# An antibody interface with an XRE family transcriptional regulator

This site on an XRE family transcriptional regulator posed a problem of charge and desolvation. Lysines and arginines lay among tyrosines and exposed loop backbone, and covering such groups displaces water whose interactions a binder must replace. All structures and binding effects described here were computational predictions, not experimental observations.

Target sequence: MPGTINLNLIKQLRSKKGFTYGDMASALGLKEPEKYYRREQGKYRFQATELPPLAKKLGIPIEKIFK

Starting antibody Fv: VH: QVQLVQSGAEVKKPGASVKVSCKASGYTFTDDDMNWVRQAPRQGLEWMGMIEPLDGYTRYAQKFKDRVTMTRDTSTSTVYMELSSLRSEDTAVYYCARDLRNDYNESYMDYWGQGTLVTVSS VL: DIVMTQTPLSLSVTPGQPASISCRSSESLDDDDGDIPLYWYLHKPGQPPQLLIYLVSKRLSGVPDRFSGSGSGTDFTLKISRVEAEDVGVYYCMQEAKFPPTFGGGTKVEIK

The predicted pose of the binder on its target:
């Protein structure tokens, strides 16, 4: 859907860069790797405050994380 | 059409291993993760683990961690579940189930394979 | 692991009458995001399980509106407003709030 987070792209970029779910959780200030895992799987939503560090960690402009 | 076609029934002796396959078609194999769930006779459903076909990442329930290995072959769009050191209580129907992400990034197990009966008997 | 306890274990229903199935978790499934990954499946003999309800109350496409889910915390309910012959089978709740995912023990629904 337009304006939704592109979870497939996020997973592809994380995998290509070799980051673990723990690396990503740390980057977003999440206490556990499971918290990031569930966000990437679509079990929970990313909060708006988490999107800038997500884009920075993945090395892309923030607008690119949206479909 | 999405299809998950599993390998046929198997009869094994205690201590052996079994490897069940699940061939996916009708969607992009690396987009959606695959779960394995089993049901022993007269028992409920039990989640065993999952694999991400994109990179091979796996997570297993603690009960199976030392005996289960899940793998995939992206060239054939097939996932595998291997359970070793079989016991009689491992007699069950084993299902693969695709974890779909819908247009709202909500995910759930929407398509299940037909099931594979594994019988462990002495 | 979170234990999911379903009641009743079985339910015999006159066609056209309502049915209610309870699912209770050993820990709260509430999340800081508000969504609760709690699911309801129907398992008919000879078929794979089929998903009915996801995220507590959302019906999967094609599931009749006589099915409804509700709940929060530790207490969840599946209701069937008018049971039909095709609704016979074993109903399972399942949670994905805390790893590993776990299913309830099942509730058998049959027509009397």
């Amino acid at each position: 859907m337009p304006g939704t987070i592109n979870l497939n792209l996020i997973k592809q970029l994380r995998s290509k860069k070799g980051f673990t779910y723990g690396d990503m959780a740390s980057a977003l200030g999440l206490k556990e790797p499971e918290k990031y895992y569930r966000r990437e799987q679509g079990k929970y939503r990313f909060q708006a405050t988490e999107l800038p560090p997500l884009a920075k960690k993945l090395g892309i402009p923030i607008e690119k994380i949206f479909k | 059409q999405v299809q998950l076609v599993q390998s046929g029934a198997e009869v094994k002796k205690p201590g052996a291993s079994v490897k069940v396959s699940c061939k996916a078609s009708g969607y992009t194999f690396t987009d959606d993760d695959m779960n394995w769930v089993r049901q022993a006779p007269r028992q409920g459903l039990e989640w065993m683990g999952m694999i991400e076909p994109l990179d091979g990442y796996t997570r297993y329930a603690q009960k199976f961690k030392d005996r289960v290995t899940m793998t995939r072959d992206t060239s054939t769009s097939t996932v595998y579940m291997e359970l070793s050191s079989l016991r009689s209580e491992d007699t069950a129907v084993y299902y693969c189930a695709r974890d779909l992400r819908n247009d709202y990034n909500e995910s759930y197990m929407d398509y299940w394979g037909q099931g594979t009966l594994v019988t462990v008997s002495s | 692991d979170i234990v999911m306890t379903q009641t009743p274990l079985s339910l015999s229903v006159t066609p056209g009458q309502p049915a209610s199935i309870s699912c209770r978790s050993s820990e709260s499934l509430d999340d800081d995001d508000g969504d609760i990954p709690l699911y309801w499946y129907l398992h008919k003999p000879g078929q794979p399980p089929q998903l009915l309800i996801y995220l507590v109350s959302k019906r999967l496409s094609g599931v009749p509106d006589r099915f409804s889910g509700s709940g929060s915390g530790t207490d969840f309910t599946l209701k069937i407003s008018r049971v039909e012959a095709e609704d016979v089978g074993v109903y399972y709740c399942m949670q994905e709030a805390k790893f590993p995912p776990t299913f309830g023990g099942g509730t058998k629904v049959e027509i009397k």

HC and LC mark the antibody's heavy and light chains, and unprefixed residues belong to the target. Numbering is sequential along each chain. Each mutant was compared with the parent sequence, the best design at that point.

## The CDR3 loops and their neighbours

The first mutant combined HC R59K, HC R101V and LC E96D. Originally, HC R59 paired with E34, HC R101 touched L7 and N8 near the like-charged K11, and LC E96 paired with K43. The mutant ranked higher and became the parent sequence. HC K59 kept its salt bridge, HC V101 grazed L7, and LC D96 bridged both R38 and K43. Reduced repulsion and better charge pairing may both have contributed.

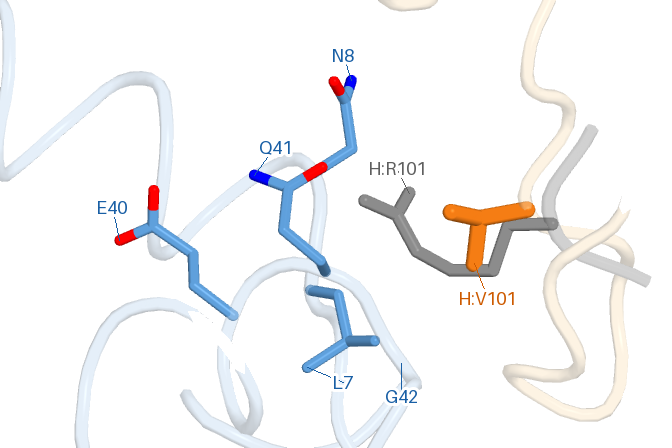
HC R101V beside L7, N8 and Q41, with the old side chain gray, the new orange and target residues blue. Each close-up shows one of several predicted models, with close polar atoms joined by dashes; some don't hold up in repeat predictions, and the text doesn't count them.

Next, LC G34E, where glycine grazed R45, accompanied the reversions HC V101R and LC D96E. The modelled interface deteriorated. LC E34 gained a salt bridge to R45, but losing the R38 bridge and neighbouring CDR-L1 contacts with Y44 probably outweighed it.

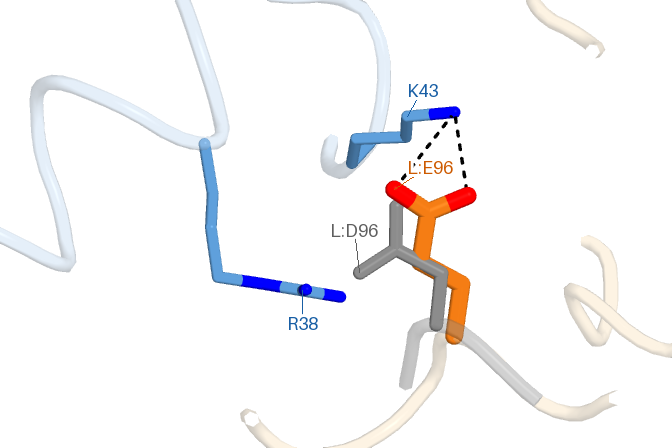
LC D96E beside R38 and K43.

HC M50I, LC P37L and LC A97S replaced residues that respectively lay against Y37, grazed R38 and K43, and bonded through the backbone to R38. This mutant was superior by the score and was carried forward. LC L37 packed against K43, while HC D33 gained a hydrogen bond to Y37. Leucine plausibly suited the lysine's hydrocarbon stem, although no replacement was isolated.

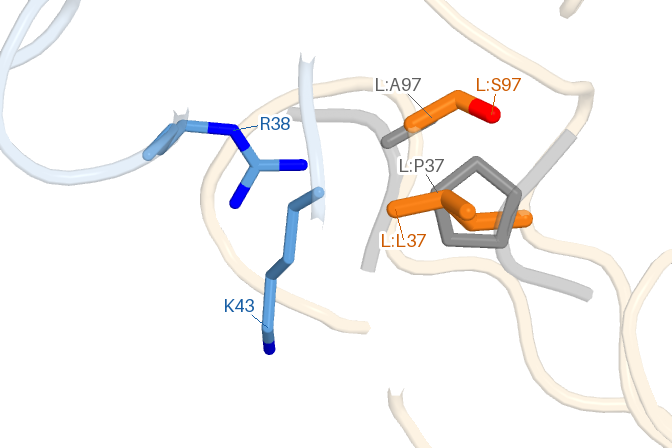
LC P37L and LC A97S near R38 and K43.

## Heavy-chain contacts around K11, K43 and the target's termini

HC D33N, HC L54V and HC D99S altered a partner of K11, a leucine against K11, Q12 and S15, and a partner of K43. The mutant ranked far lower. HC N33 still hydrogen-bonded to K11 and HC V54 kept the packing, but HC S99 made no steady contact and HC N105 released I5 and L7. Weaker charge compensation at K43 was one likely cause.

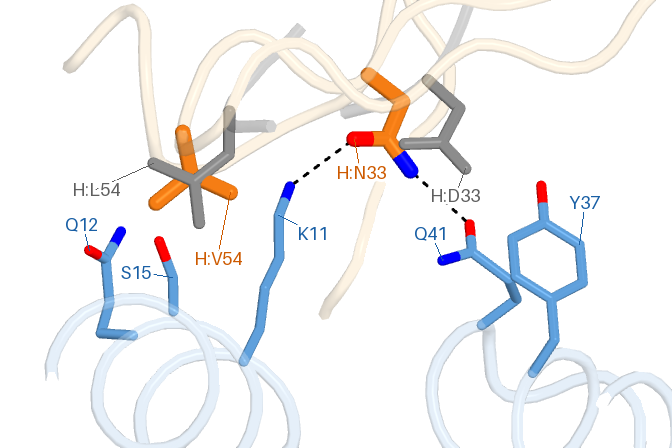
HC L54V and HC D33N near K11, Q12, S15 and Q41.

HC D33Y, HC S107E and LC D96Q changed residues contacting K11 and Y37, K43, and R38 and K43, respectively. By the model, binding became far less likely. No reliable pose emerged, so crowding by tyrosine and loss of the light-chain charge remained conjectures.

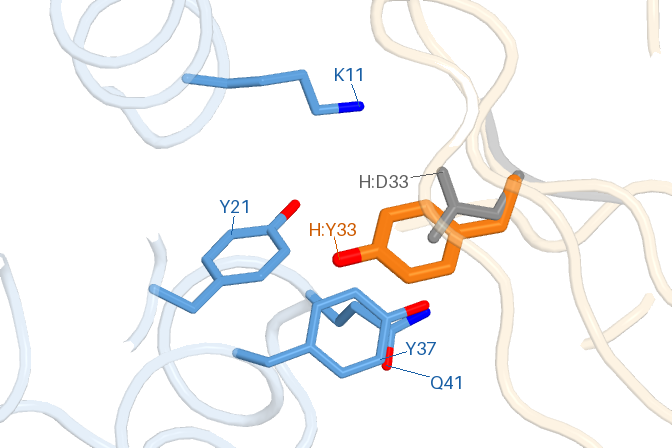
HC D33Y overlaid on the parent pose near K11, Y21, Y37 and Q41.

HC I50L and HC N102S altered marginal contacts near Y37 and K67, while HC S107I replaced a serine against K43. The modelled interface deteriorated sharply. HC I107 had no stable partner, and HC N105 again lost I5 and L7, suggesting that the bulkier, branched residue disturbed CDR-H3.

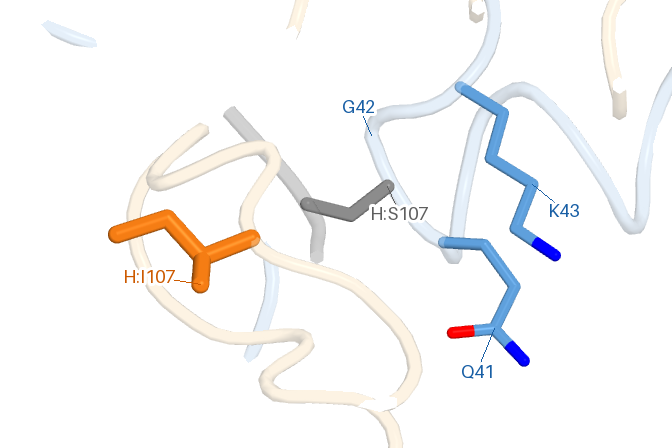
HC S107I near Q41, G42 and K43.

HC K59P, HC D103M and HC N105I replaced the partner of E34, an aspartate grazing the target's termini, and the asparagine bonded to the I5 backbone. The result was inferior by the score. New contacts formed with Y37, K67 and G42, respectively, but apparently did not repay the lost polar interactions.

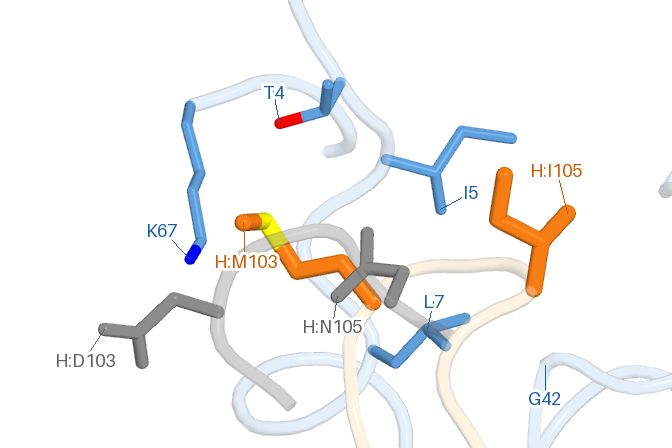
HC N105I and HC D103M near I5, L7, G42 and K67, with the parent overlaid on the mutant pose.

HC D33A removed the carboxylate contacting K11 and Y37, and HC D103P replaced the aspartate near M1, T4 and K67. The modelled interface improved, and both replacements were kept. HC A33 made no steady contact, but HC E52 took over K11 and Y37, while the HC P103 backbone hydrogen-bonded to M1 and K67. Proline may have preorganized the loop, and the acid at HC 33 appeared dispensable.

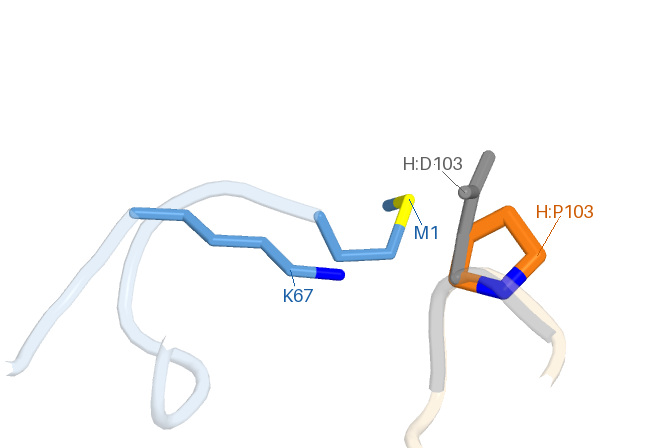
HC D103P beside M1 and K67.

## The light-chain loops and CDR-H2

LC D31L and LC G34P changed residues lightly touching Y44, and LC D96G removed the side chain bridging R38 and K43. This mutant was far inferior by the score and could not be placed with confidence. Lost charge and altered loop flexibility were both possible explanations.

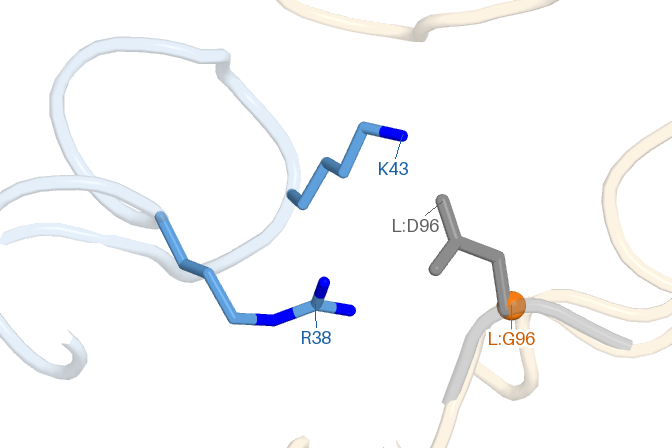
LC D96G overlaid on the parent pose beside R38 and K43.

HC L54D, HC K59L and LC D31G replaced the leucine against K11, Q12 and S15, the partner of E34, and an aspartate grazing Y44. The mutant ranked lower. HC D54 touched only K11, HC L59 offered packing without charge pairing, and LC D33 lost its bridges to K35 and R39. An added acid seemed a poor substitute for packing along this helix.

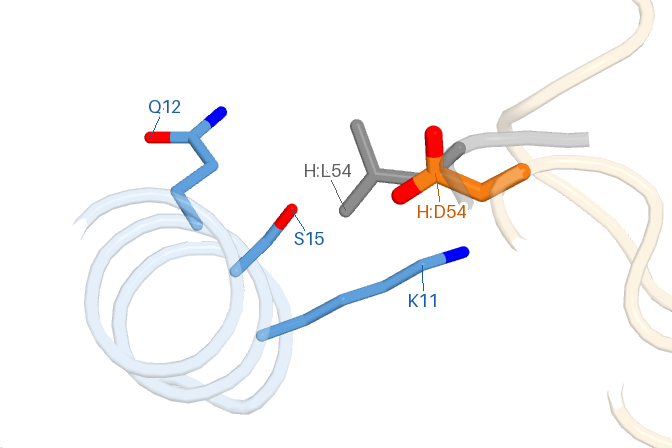
HC L54D beside K11, Q12 and S15.

HC D99K reversed a charge paired with K43, while HC I50V and LC D31T altered faint contacts with Y37 and Y44. The model made this mutant far less likely to bind. HC K99 lay against K43 and HC S107 lost its packing there, pointing to electrostatic repulsion.

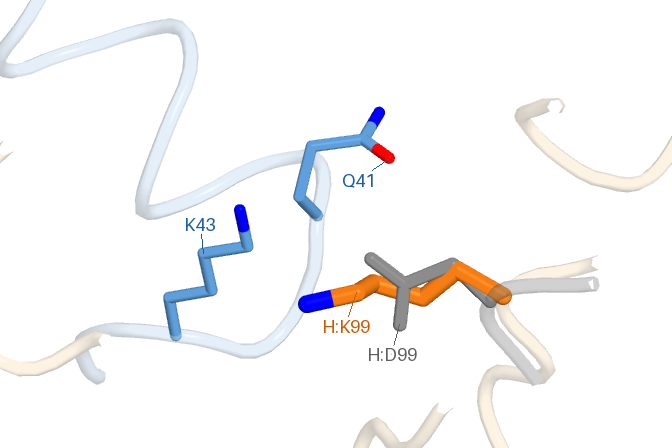
HC D99K near Q41 and K43.

HC E52V and HC K59Y replaced the salt-bridge partners of K11 and E34. A large deterioration of the modelled interface followed. HC V52 only brushed Y21 and Q41, and HC Y59 rested on Y37, presumably leaving the target's charges poorly compensated.

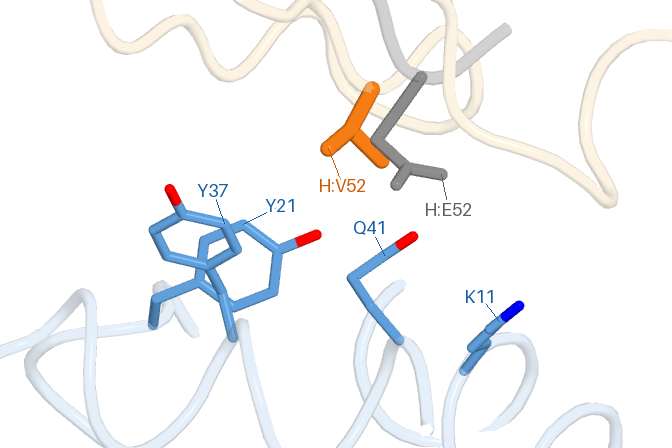
HC E52V among K11, Y21, Y37 and Q41.

## The CDR1 loops and the CDR-H3 tip

HC P103W replaced the proline bonded to M1 and K67, and LC L37E the leucine against K43. The ranking was essentially unchanged, and the parent sequence was retained. HC W103 packed against K67, and LC E37 formed a salt bridge to K43 as HC D99 lost its own. The acids may simply have traded roles.

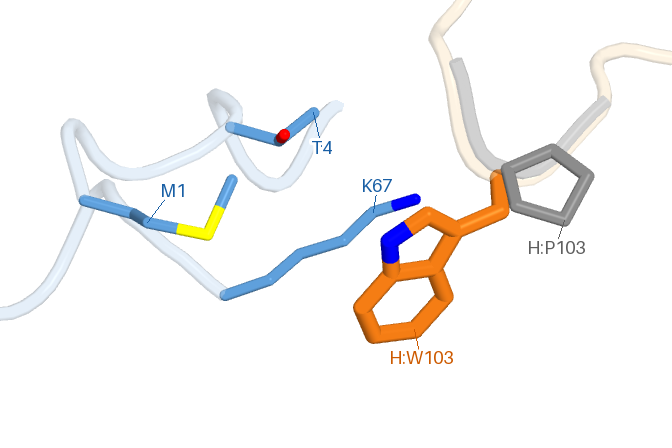
HC P103W near M1, T4 and K67.

HC D31E and HC E52L changed residues that held K11 through a backbone hydrogen bond and a salt bridge, respectively. The mutant ranked much lower. The pose shifted, with HC E31 reaching S15, HC L52 lying against Y21, P33 and Y37, and HC L54 losing its helix contacts. The glutamate at HC 52 had probably helped to position CDR-H2.

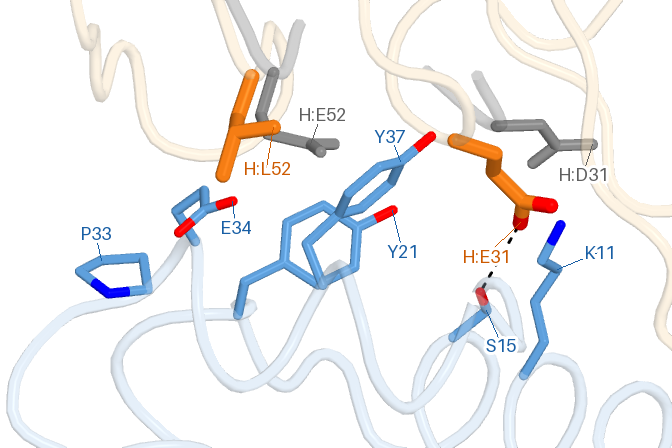
HC E52L and HC D31E near K11, S15, Y21 and Y37, with the parent overlaid on the mutant pose.

HC Y104I, LC L37E and LC D96Q altered packing against M1, packing against K43, and the bridges to R38 and K43. Binding was far less likely by the model, which gave no dependable pose. The acid at LC 37 apparently could not stand in for that at LC 96, though the lost tyrosine may also have mattered.

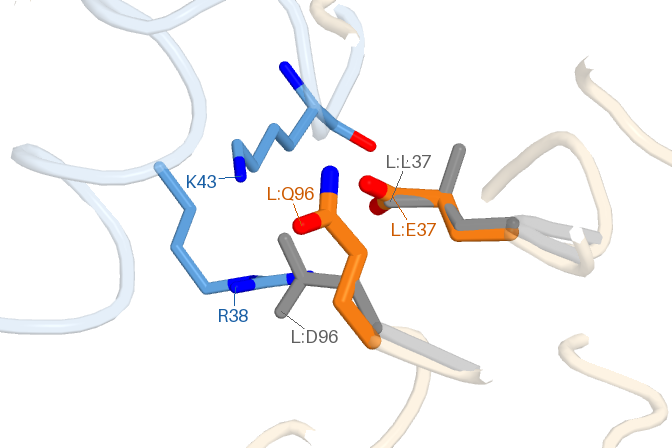
LC D96Q and LC L37E overlaid on the parent pose beside R38 and K43.

HC N105M replaced the amide bonded to I5, while LC G34D and LC S97D changed residues grazing Y44. By the score, this mutant was greatly inferior. HC M105 packed against T4, I5 and L7 without the hydrogen bond, the new aspartates contacted Y44, and HC E52 lost its K11 bridge. The heavy-chain losses probably outweighed the light-chain gains.

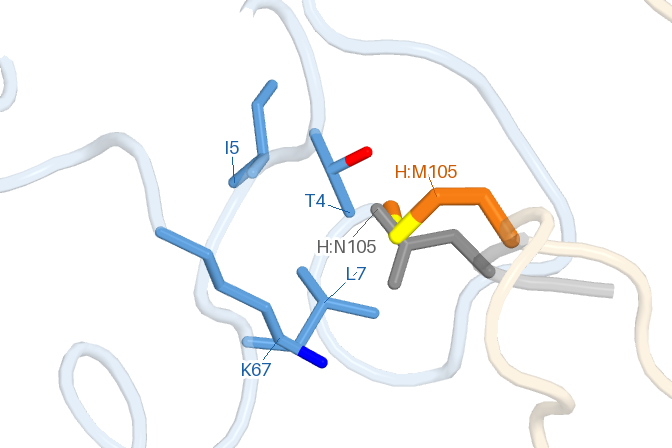
HC N105M near T4, I5 and L7.

## The whole interface

The best design carried HC D33A, HC M50I, HC R59K, HC R101V, HC D103P, LC P37L, LC E96D and LC A97S. It ranked far higher than the start, with a confidently predicted interface.

Final sequence: VH: QVQLVQSGAEVKKPGASVKVSCKASGYTFTDDAMNWVRQAPRQGLEWMGIIEPLDGYTKYAQKFKDRVTMTRDTSTSTVYMELSSLRSEDTAVYYCARDLVNPYNESYMDYWGQGTLVTVSS VL: DIVMTQTPLSLSVTPGQPASISCRSSESLDDDDGDILLYWYLHKPGQPPQLLIYLVSKRLSGVPDRFSGSGSGTDFTLKISRVEAEDVGVYYCMQDSKFPPTFGGGTKVEIK

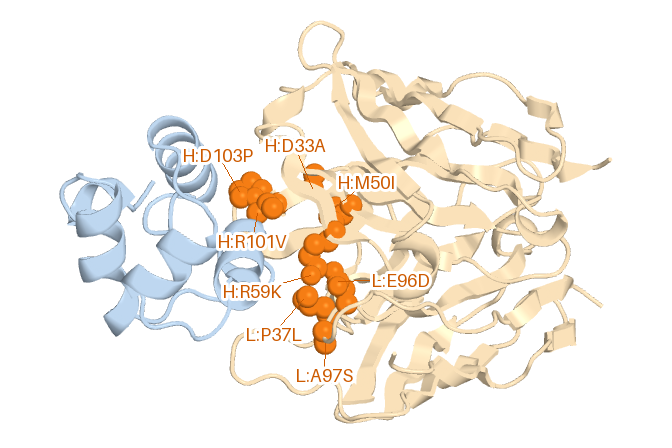
The final complex, with the target pale blue, the antibody pale orange and side chains differing from the start as orange spheres.

The predictions favored precisely placed charges: aspartate at LC 96 between R38 and K43, an acid at HC 99 facing K43, glutamate at HC 52 facing K11, and a basic residue at HC 59 facing E34. HC D55, LC D33 and LC D35 paired with further basic residues but were never varied. Around these, the model preferred leucine at HC 54 against the helix, asparagine at HC 105 for the I5 backbone, and small residues at HC 33 and HC 107. Proline at HC 103 and leucine at LC 37 fitted, although tryptophan and glutamate together did about as well.

Because replacements came in groups, these assignments remained inferences. The predictions disfavored neutralizing LC 96, placing a positive charge beside K43, and exchanging the polar groups at HC 52, HC 59 or HC 105 for hydrophobic bulk. Extra acids at the rim did not make up for such losses.